The target is an HTH iclR-type domain-containing protein from Candidatus Aenigmatarchaeota archaeon.

Target sequence: MEKSKRPSFYKNTSENVLKIFDVLKKARDEDGSYLTVSEISRRSGLHRWTVSRTIDMYMSQFLDVVMPEELEHVGVKIKLVRLSDPGIKKDAVLRSIRIKI

Starting nanobody: QVQLQESGGGLVQAGGSLRLSCATSTHDLSRYIFAWFRQAPGKEREFVAVLGPSGTDTDYANSVKNRFTISRDNAKNTVYLQMNSLKPEDTAVYYCAAIRIESRRNPSPTSLNWGQGTQVTVSS

Modelled complex:
């Protein structure tokens, strides 16, 4: 969409991606733990909706995303997220954003 | 495979409180999602509460929200369910359950690992 090409929209999206990436990278390097969207929100300072949308639209190719089936069956929707490869660099993620915009 | 043992159930008057404990065999609670479920006679197993790996991500069934609190103590390797303002409809066997969060890339299905349950009876 033409609105997504404005400099302020690209800059805000890139800032959100980098904040989320830094949280996920630190967790991946420390012990490889998955994080919930709520925990990413808490650590990044971003609202949960922003975290979920940013992950889904711009970062999914770099992430492992898990929803435990038995919890989903009882209406508990917990999305667990981590970087799929601890070697992923933020530059690769940023390049991916430019293609989509 | 984590071992789970519930305790703290019993008979309590309506309006009273109980704290359930789930002793675990793990030294690293942050590797798990923990949950409490309950089952009343003749009814299906019902979700009660869930605690994410950080120890701060929680969610609750609407029927218990603001009355029950899930928590953990990492030093004691124990998960808790604090139950306040108990009602007769809270009467059930309560089960602690856990799912291990694998740090590897294997996409194996995850399933809940269950404790044996503890009875809570709330009299009116």
């Amino acid at each position: 969409m033409e609105k997504s090409k404005r400099p302020s929209f690209y800059k805000n999206t890139s800032e959100n991606v980098l904040k989320i990436f830094d949280v996920l990278k630190k967790a991946r390097d420390e012990d490889g733990s998955y994080l919930t969207v709520s925990e990413i929100s808490r650590r990044s300072g971003l609202h949960r909706w922003t975290v979920s949308r940013t992950i889904d639209m711009y970062m999914s190719q770099f992430l492992d995303v898990v929803m435990p089936e038995e919890l989903e069956h009882v209406g508990v929707k917990i999305k667990l997220v981590r970087l799929s490869d601890p070697g992923i660099k933020k530059d690769a993620v940023l390049r991916s954003i430019r293609i989509k915009i | 495979q984590v071992q789970l043992q519930e305790s703290g159930g019993g008979l309590v008057q309506a309006g009273g409180s109980l704290r359930l404990s789930c002793a675990t065999s793990t030294h690293d609670l942050s590797r798990y999602i923990f949950a409490w479920f309950r089952q009343a006679p003749g009814k299906e197993r019902e979700f009660v509460a869930v605690l994410g790996p950080s120890g701060t991500d929680t969610d609750y069934a609407n029927s218990v929200k603001n009355r029950f609190t899930i928590s953990r103590d990492n030093a004691k390797n124990t998960v808790y369910l604090q139950m306040n303002s108990l009602k007769p409809e809270d009467t059930a066997v309560y089960y602690c359950a856990a799912i291990r969060i694998e740090s590897r890339r294997n996409p194996s299905p995850t399933s809940l690992n269950w404790g044996q349950g503890t009875q809570v009876t709330v009299s009116s």

Every structure and binding outcome here is a computed prediction, with no laboratory measurement behind it.

Q: What does I99M, in the binder's CDR3 loop, do?

A: It ranks about the same as the starting design, so I99 stays. Isoleucine rests against the target's P68 and L71, while methionine keeps only P68. New contacts elsewhere, including binder I33 with target P68 and binder F47 with target L71, may offset that loss.

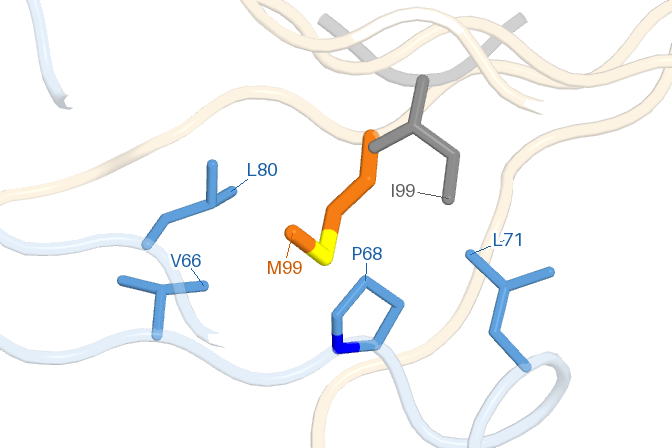
I99M with target V66, P68, L71 and L80, showing the old side chain in gray, the new one in orange and target residues in blue. Dashes in these pictures mark polar contacts in a single prediction; the discussion ignores those that don't recur across predictions.

Q: What happens when G52M adds a side chain to CDR2?

A: Predicted binding is stronger, and this variant becomes the best design so far. Glycine makes no steady contact with the target, whereas methionine reaches its T36 and I78. The flexible, nonpolar side chain probably fills space that glycine leaves empty, covering part of the hydrophobic I78.

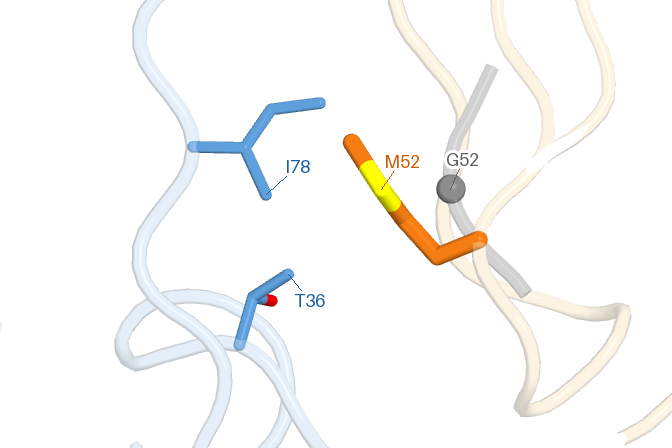
G52M beside target T36 and I78.

Q: How does S103P, in CDR3, fare?

A: It comes out ahead in the prediction and is carried forward with G52M. Serine only grazes the target's Y34, and proline brushes Y34, D64 and R82. Such faint contacts explain little. Because proline restricts the backbone, it may instead hold the loop in a shape that suits the target.

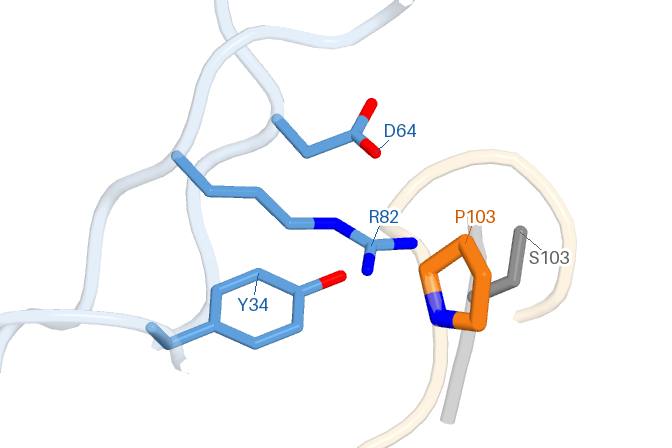
S103P with target Y34, D64 and R82.

Q: Does moving a side-chain branch with L112I matter?

A: The ranking is essentially unchanged, and the binder keeps L112. Leucine and isoleucine both lie against the target's E70 from this CDR3 position. They share a size and a nonpolar character, and the contact seems indifferent to where they branch.

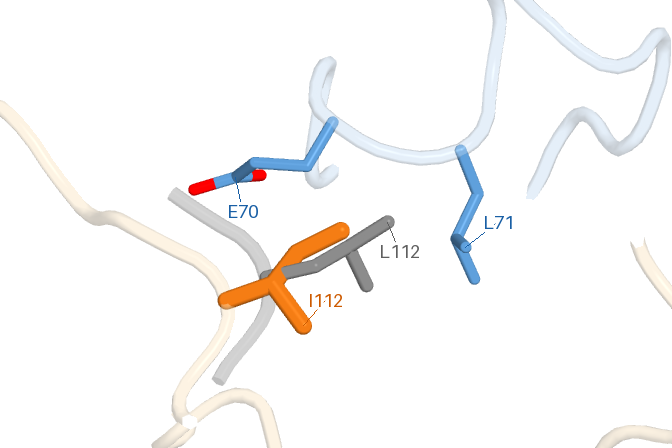
L112I near target E70 and L71.

Q: What about an aromatic ring at the same position, L112Y?

A: This variant ranks level with the best design so far and is not kept. Tyrosine leans on the target's E70 as leucine does, although binder I99 loses touch with target L71. The position appears to have room for a ring without gaining anything from it.

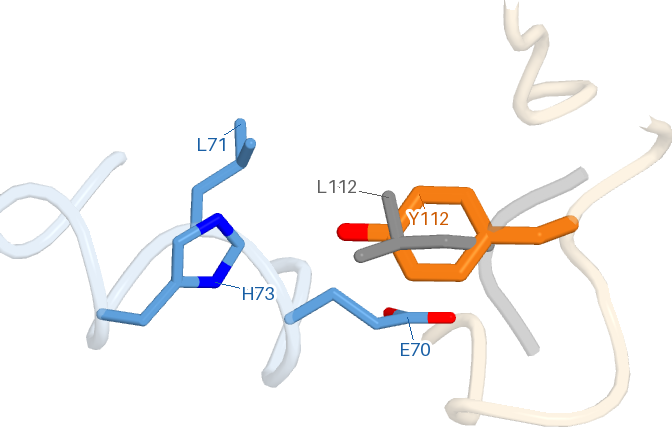
L112Y with target E70, L71 and H73.

Q: What does I33F do in CDR1?

A: It ranks far worse, so I33 stays. Isoleucine nestles among the target's P68, I78 and L80, a hydrophobic patch well matched to an aliphatic side chain. With phenylalanine, the binder cannot be placed reliably on the target, so the new contacts are unknown. The rigid ring may simply be too large for the space.

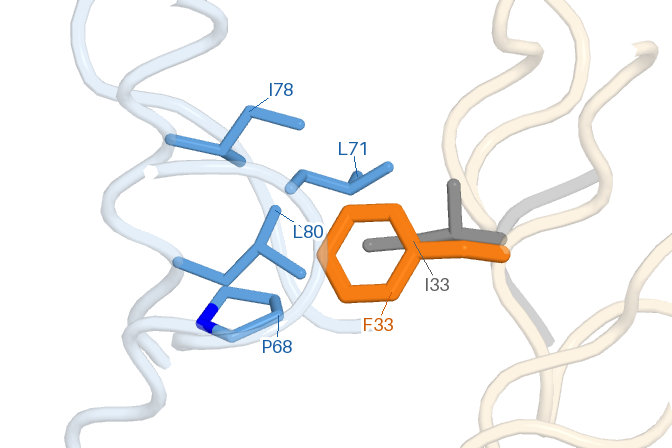
I33F with target P68, L71, I78 and L80.

Q: What comes of removing a methyl group from CDR3 with T110S?

A: The variant is predicted to bind more tightly, and T110S joins G52M/S103P in the best design so far. Threonine hydrogen-bonds to the target's E70, while serine hardly reaches it. Meanwhile, binder T56 in CDR2 gains a hydrogen bond to target R43. Loosening the local contact may let the binder settle more favorably elsewhere, a reason to examine the whole interface after any mutation.

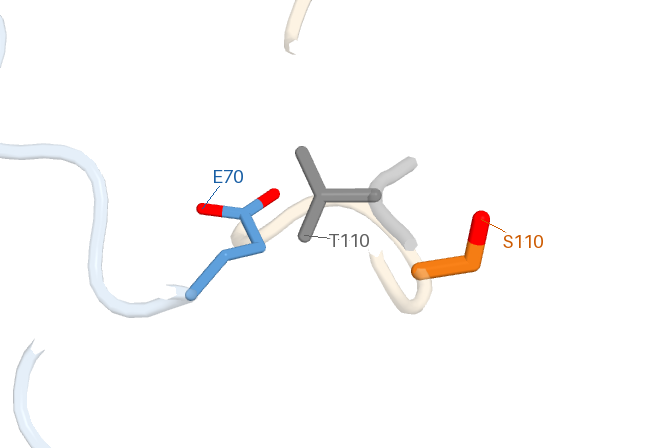
T110S beside target E70.

Q: How does S54I, a polar-to-nonpolar swap in CDR2, turn out?

A: Predicted binding is weaker, and S54 is retained. Serine's hydroxyl hydrogen-bonds to the target's E39. Isoleucine cannot make that bond and sits against target S33 and L35 instead. Binder T56 also loses its hydrogen bond to target R43, and binder D57 its packing against E39. The new contacts apparently do not repay the disruption to this polar network.

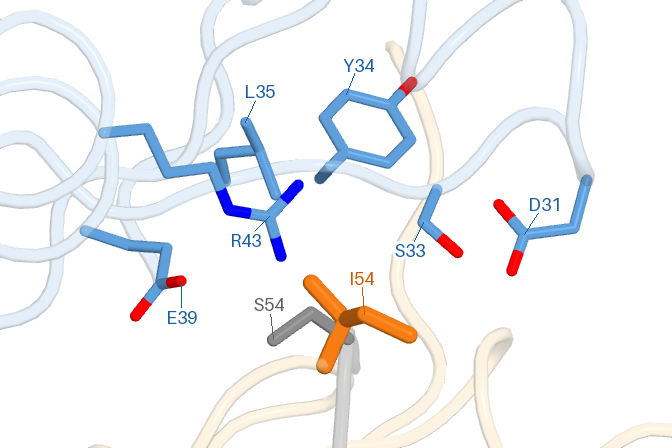
S54I among target residues including S33, L35, E39 and R43.

Q: What if I33V shortens the side chain in CDR1?

A: The prediction hardly moves, so I33 remains. Valine contacts the target's L71 and I78, where isoleucine meets P68, I78 and L80. Nearby contacts reshuffle too, with binder F37 trading target L71 for V74. Taken with I33F, this suggests that the patch accommodates a smaller aliphatic residue much more readily than a large aromatic one.

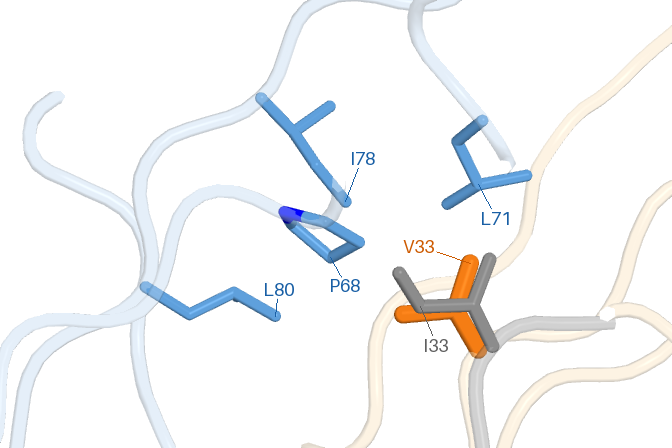
I33V with target P68, L71, I78 and L80.

Q: What is the effect of placing a ring in CDR3 with S110F?

A: It comes out far behind in the prediction and is dropped. Serine only skims the target's E70, while phenylalanine presses against V66 and E70. Binder S111 gains a backbone hydrogen bond to E70, but binder S54 loses its bond to target E39. The bulky ring may push the binder into a poorer position, or shield the charged E70 from water. Added contact does not guarantee a better fit.

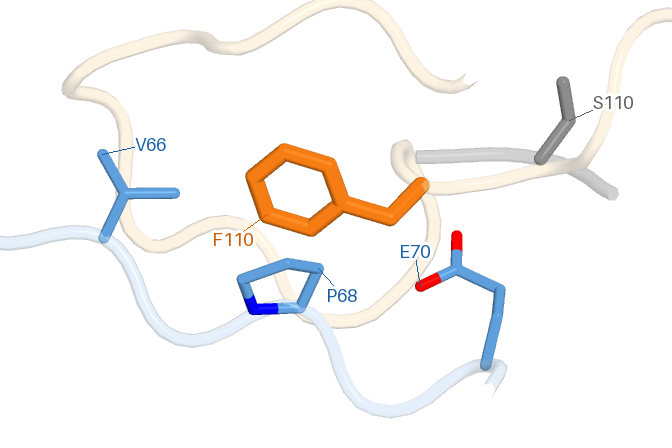
S110F with target V66, P68 and E70, the old binder overlaid on the new pose.

Q: What happens when E102I removes a charge from CDR3?

A: The variant ranks worse, so the binder keeps E102. Glutamate has only glancing contact with the target's Y34 and V66, and isoleucine only with V66. Elsewhere, binder S110 gains a hydrogen bond to target E70. These contacts do not explain the decline, though a position so loosely engaged may be better served by a side chain that is comfortable in water.

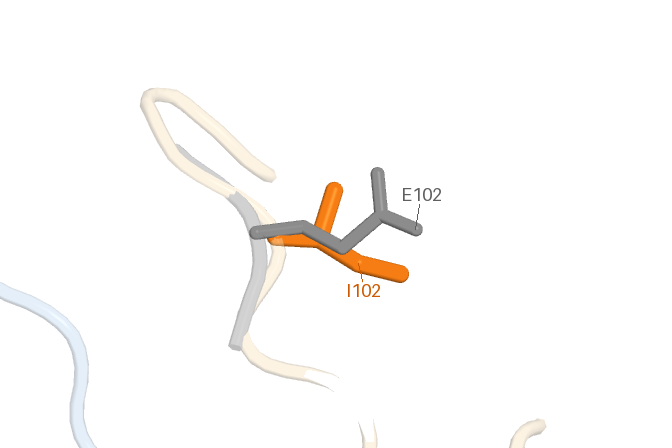
E102I, with no target residue near enough to be drawn.

Q: How does reversing a charge in CDR2 with D57K play out?

A: It ranks far worse, and D57 stays. Aspartate hydrogen-bonds to the target's T36, forms a salt bridge with R42, and lies against E39, with which it also shares a backbone hydrogen bond. Since E39 is negative too, lysine could in principle relieve some repulsion, but it would also replace the partner of R42 with a positive charge. That cost may dominate, although the modelled complex is too uncertain to show what lysine does.

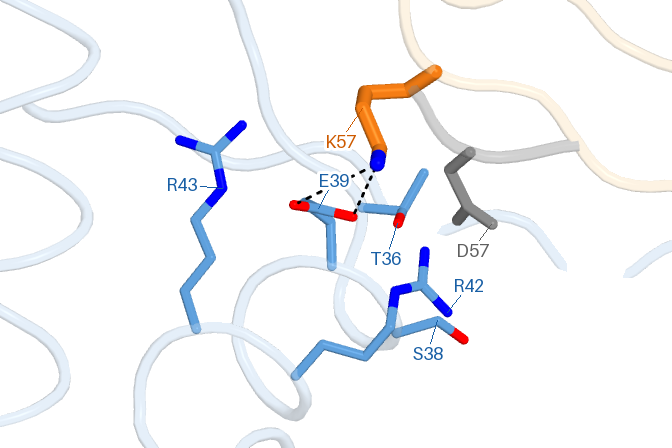
D57K with target T36, S38, E39, R42 and R43.

Q: What does an acidic side chain do in CDR3, as in S110E?

A: Predicted binding is about the same, and S110 is kept. Serine's light touch on the target's E70 gives way to a glutamate with no lasting target contact. Binder P103 settles against target D64, while target E39 loses its hydrogen bond with binder S54 and its packing with binder D57. Across threonine, serine, phenylalanine and glutamate, position 110 seems to do best when it engages the target only lightly or not at all.

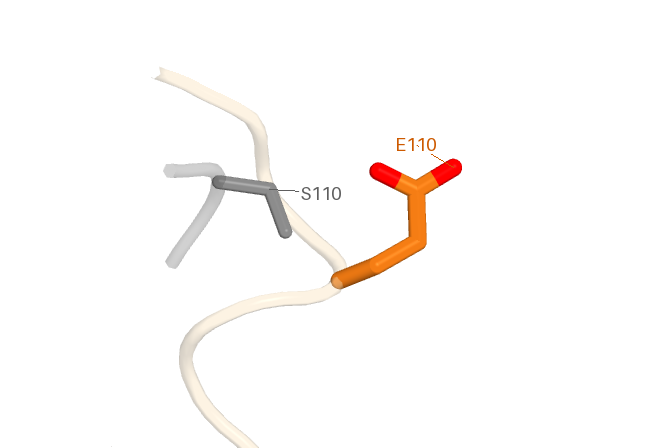
S110E, with the old binder overlaid on the new pose and no target residue near enough to be drawn.

Q: What follows from trimming a CDR3 side chain with I101V?

A: The variant is predicted to bind more weakly, so I101 stays. Both residues contact the target's Y34, V66 and L80, but valine has one carbon fewer and probably fills this hydrophobic site less snugly. Farther away, binder V50 loses contact with target L71, and binder S54 loses its hydrogen bond to target E39. The same substitution makes little difference at binder position 33, so its cost depends on the surroundings.

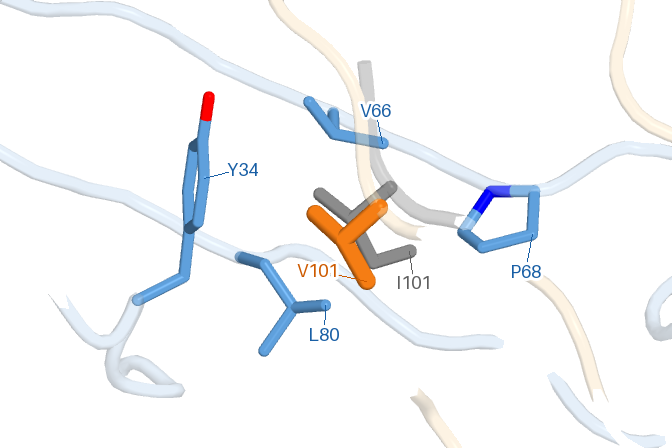
I101V with target Y34, V66, P68 and L80.

Q: How does S54R, which adds a positive charge to CDR2, compare?

A: Predicted binding is much weaker, and the mutation is discarded. Arginine exchanges serine's hydrogen bond to the target's E39 for a salt bridge with D31 and contact with S33, while coming close to the positive R43. Binder I33 and V50 also lose their contacts with target I78 and L71, respectively. Repulsion may contribute, but since isoleucine also falls behind here, the simpler inference is that this site prefers a small, polar residue.

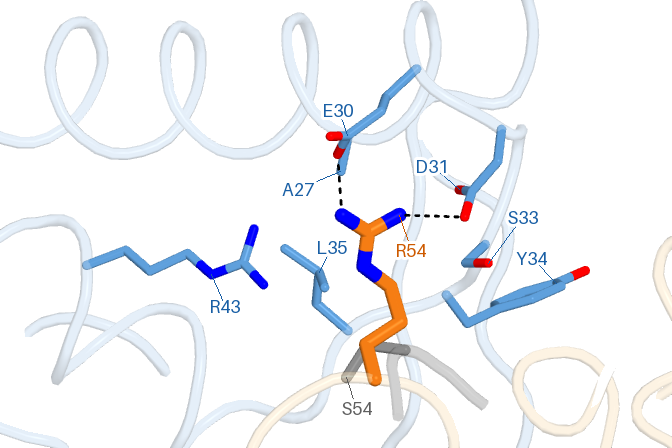
S54R among target residues including D31, S33 and R43.

Q: What does P103T do to the design?

A: It ranks far worse, so P103 remains in CDR3. Proline lightly touches the target's Y34, D64, V66 and R82, and threonine grazes only Y34 and R82. Hydrophobic contacts also shift, with binder I33 trading target P68 for L71 and binder F37 trading target L71 for V74. The local changes look too small to explain the drop. With both serine and threonine behind proline, control of loop shape is a plausible reason.

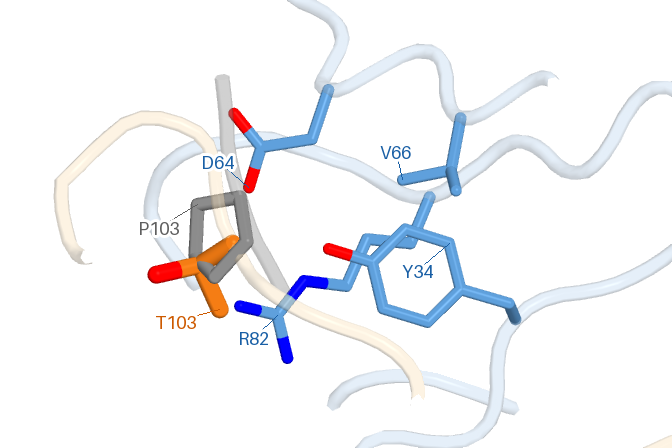
P103T with target Y34, D64, V66 and R82.

The best design overall is G52M/S103P/T110S. It ranks far better than the starting nanobody, and its interface is predicted with confidence.

Final sequence: QVQLQESGGGLVQAGGSLRLSCATSTHDLSRYIFAWFRQAPGKEREFVAVLMPSGTDTDYANSVKNRFTISRDNAKNTVYLQMNSLKPEDTAVYYCAAIRIEPRRNPSPSSLNWGQGTQVTVSS

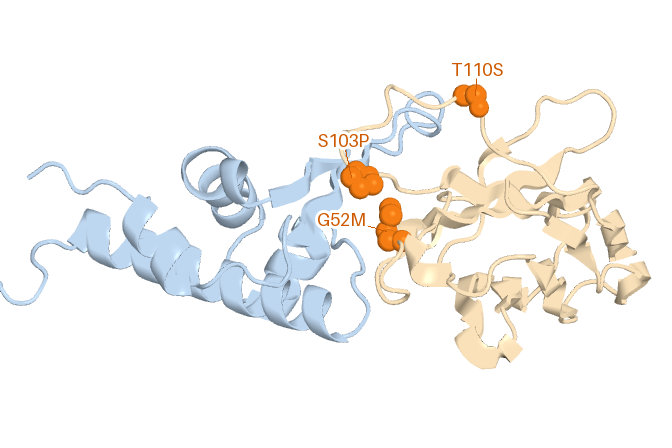
The whole final complex, with the target in pale blue, the binder in pale orange and the G52M/S103P/T110S side chains as orange spheres.

Against this target, the predictions favor a binder that pairs close hydrophobic packing with a polar network. Binder I33, M52 and I101 cover the target surface around Y34, V66, P68, I78 and L80, while binder F37, F47, V50, I99 and L112 meet its loop from E70 to V76. Size matters: binder position 33 accepts isoleucine or valine, 52 favors methionine over glycine, and 101 favors isoleucine over valine. Positions 99 and 112 are more forgiving of the swaps tried.

The polar network comes from CDR2, where the hydroxyls of S54 and T56 and the carboxylate of D57 suit the target's T36, E39, R42 and R43. In CDR3, the predictions favor proline at 103, glutamate over isoleucine at 102, and a polar residue that makes little contact at 110, such as serine. The things to avoid in the binder are phenylalanine at 33 or 110, a large side chain at 54, lysine at 57 and the loss of proline at 103.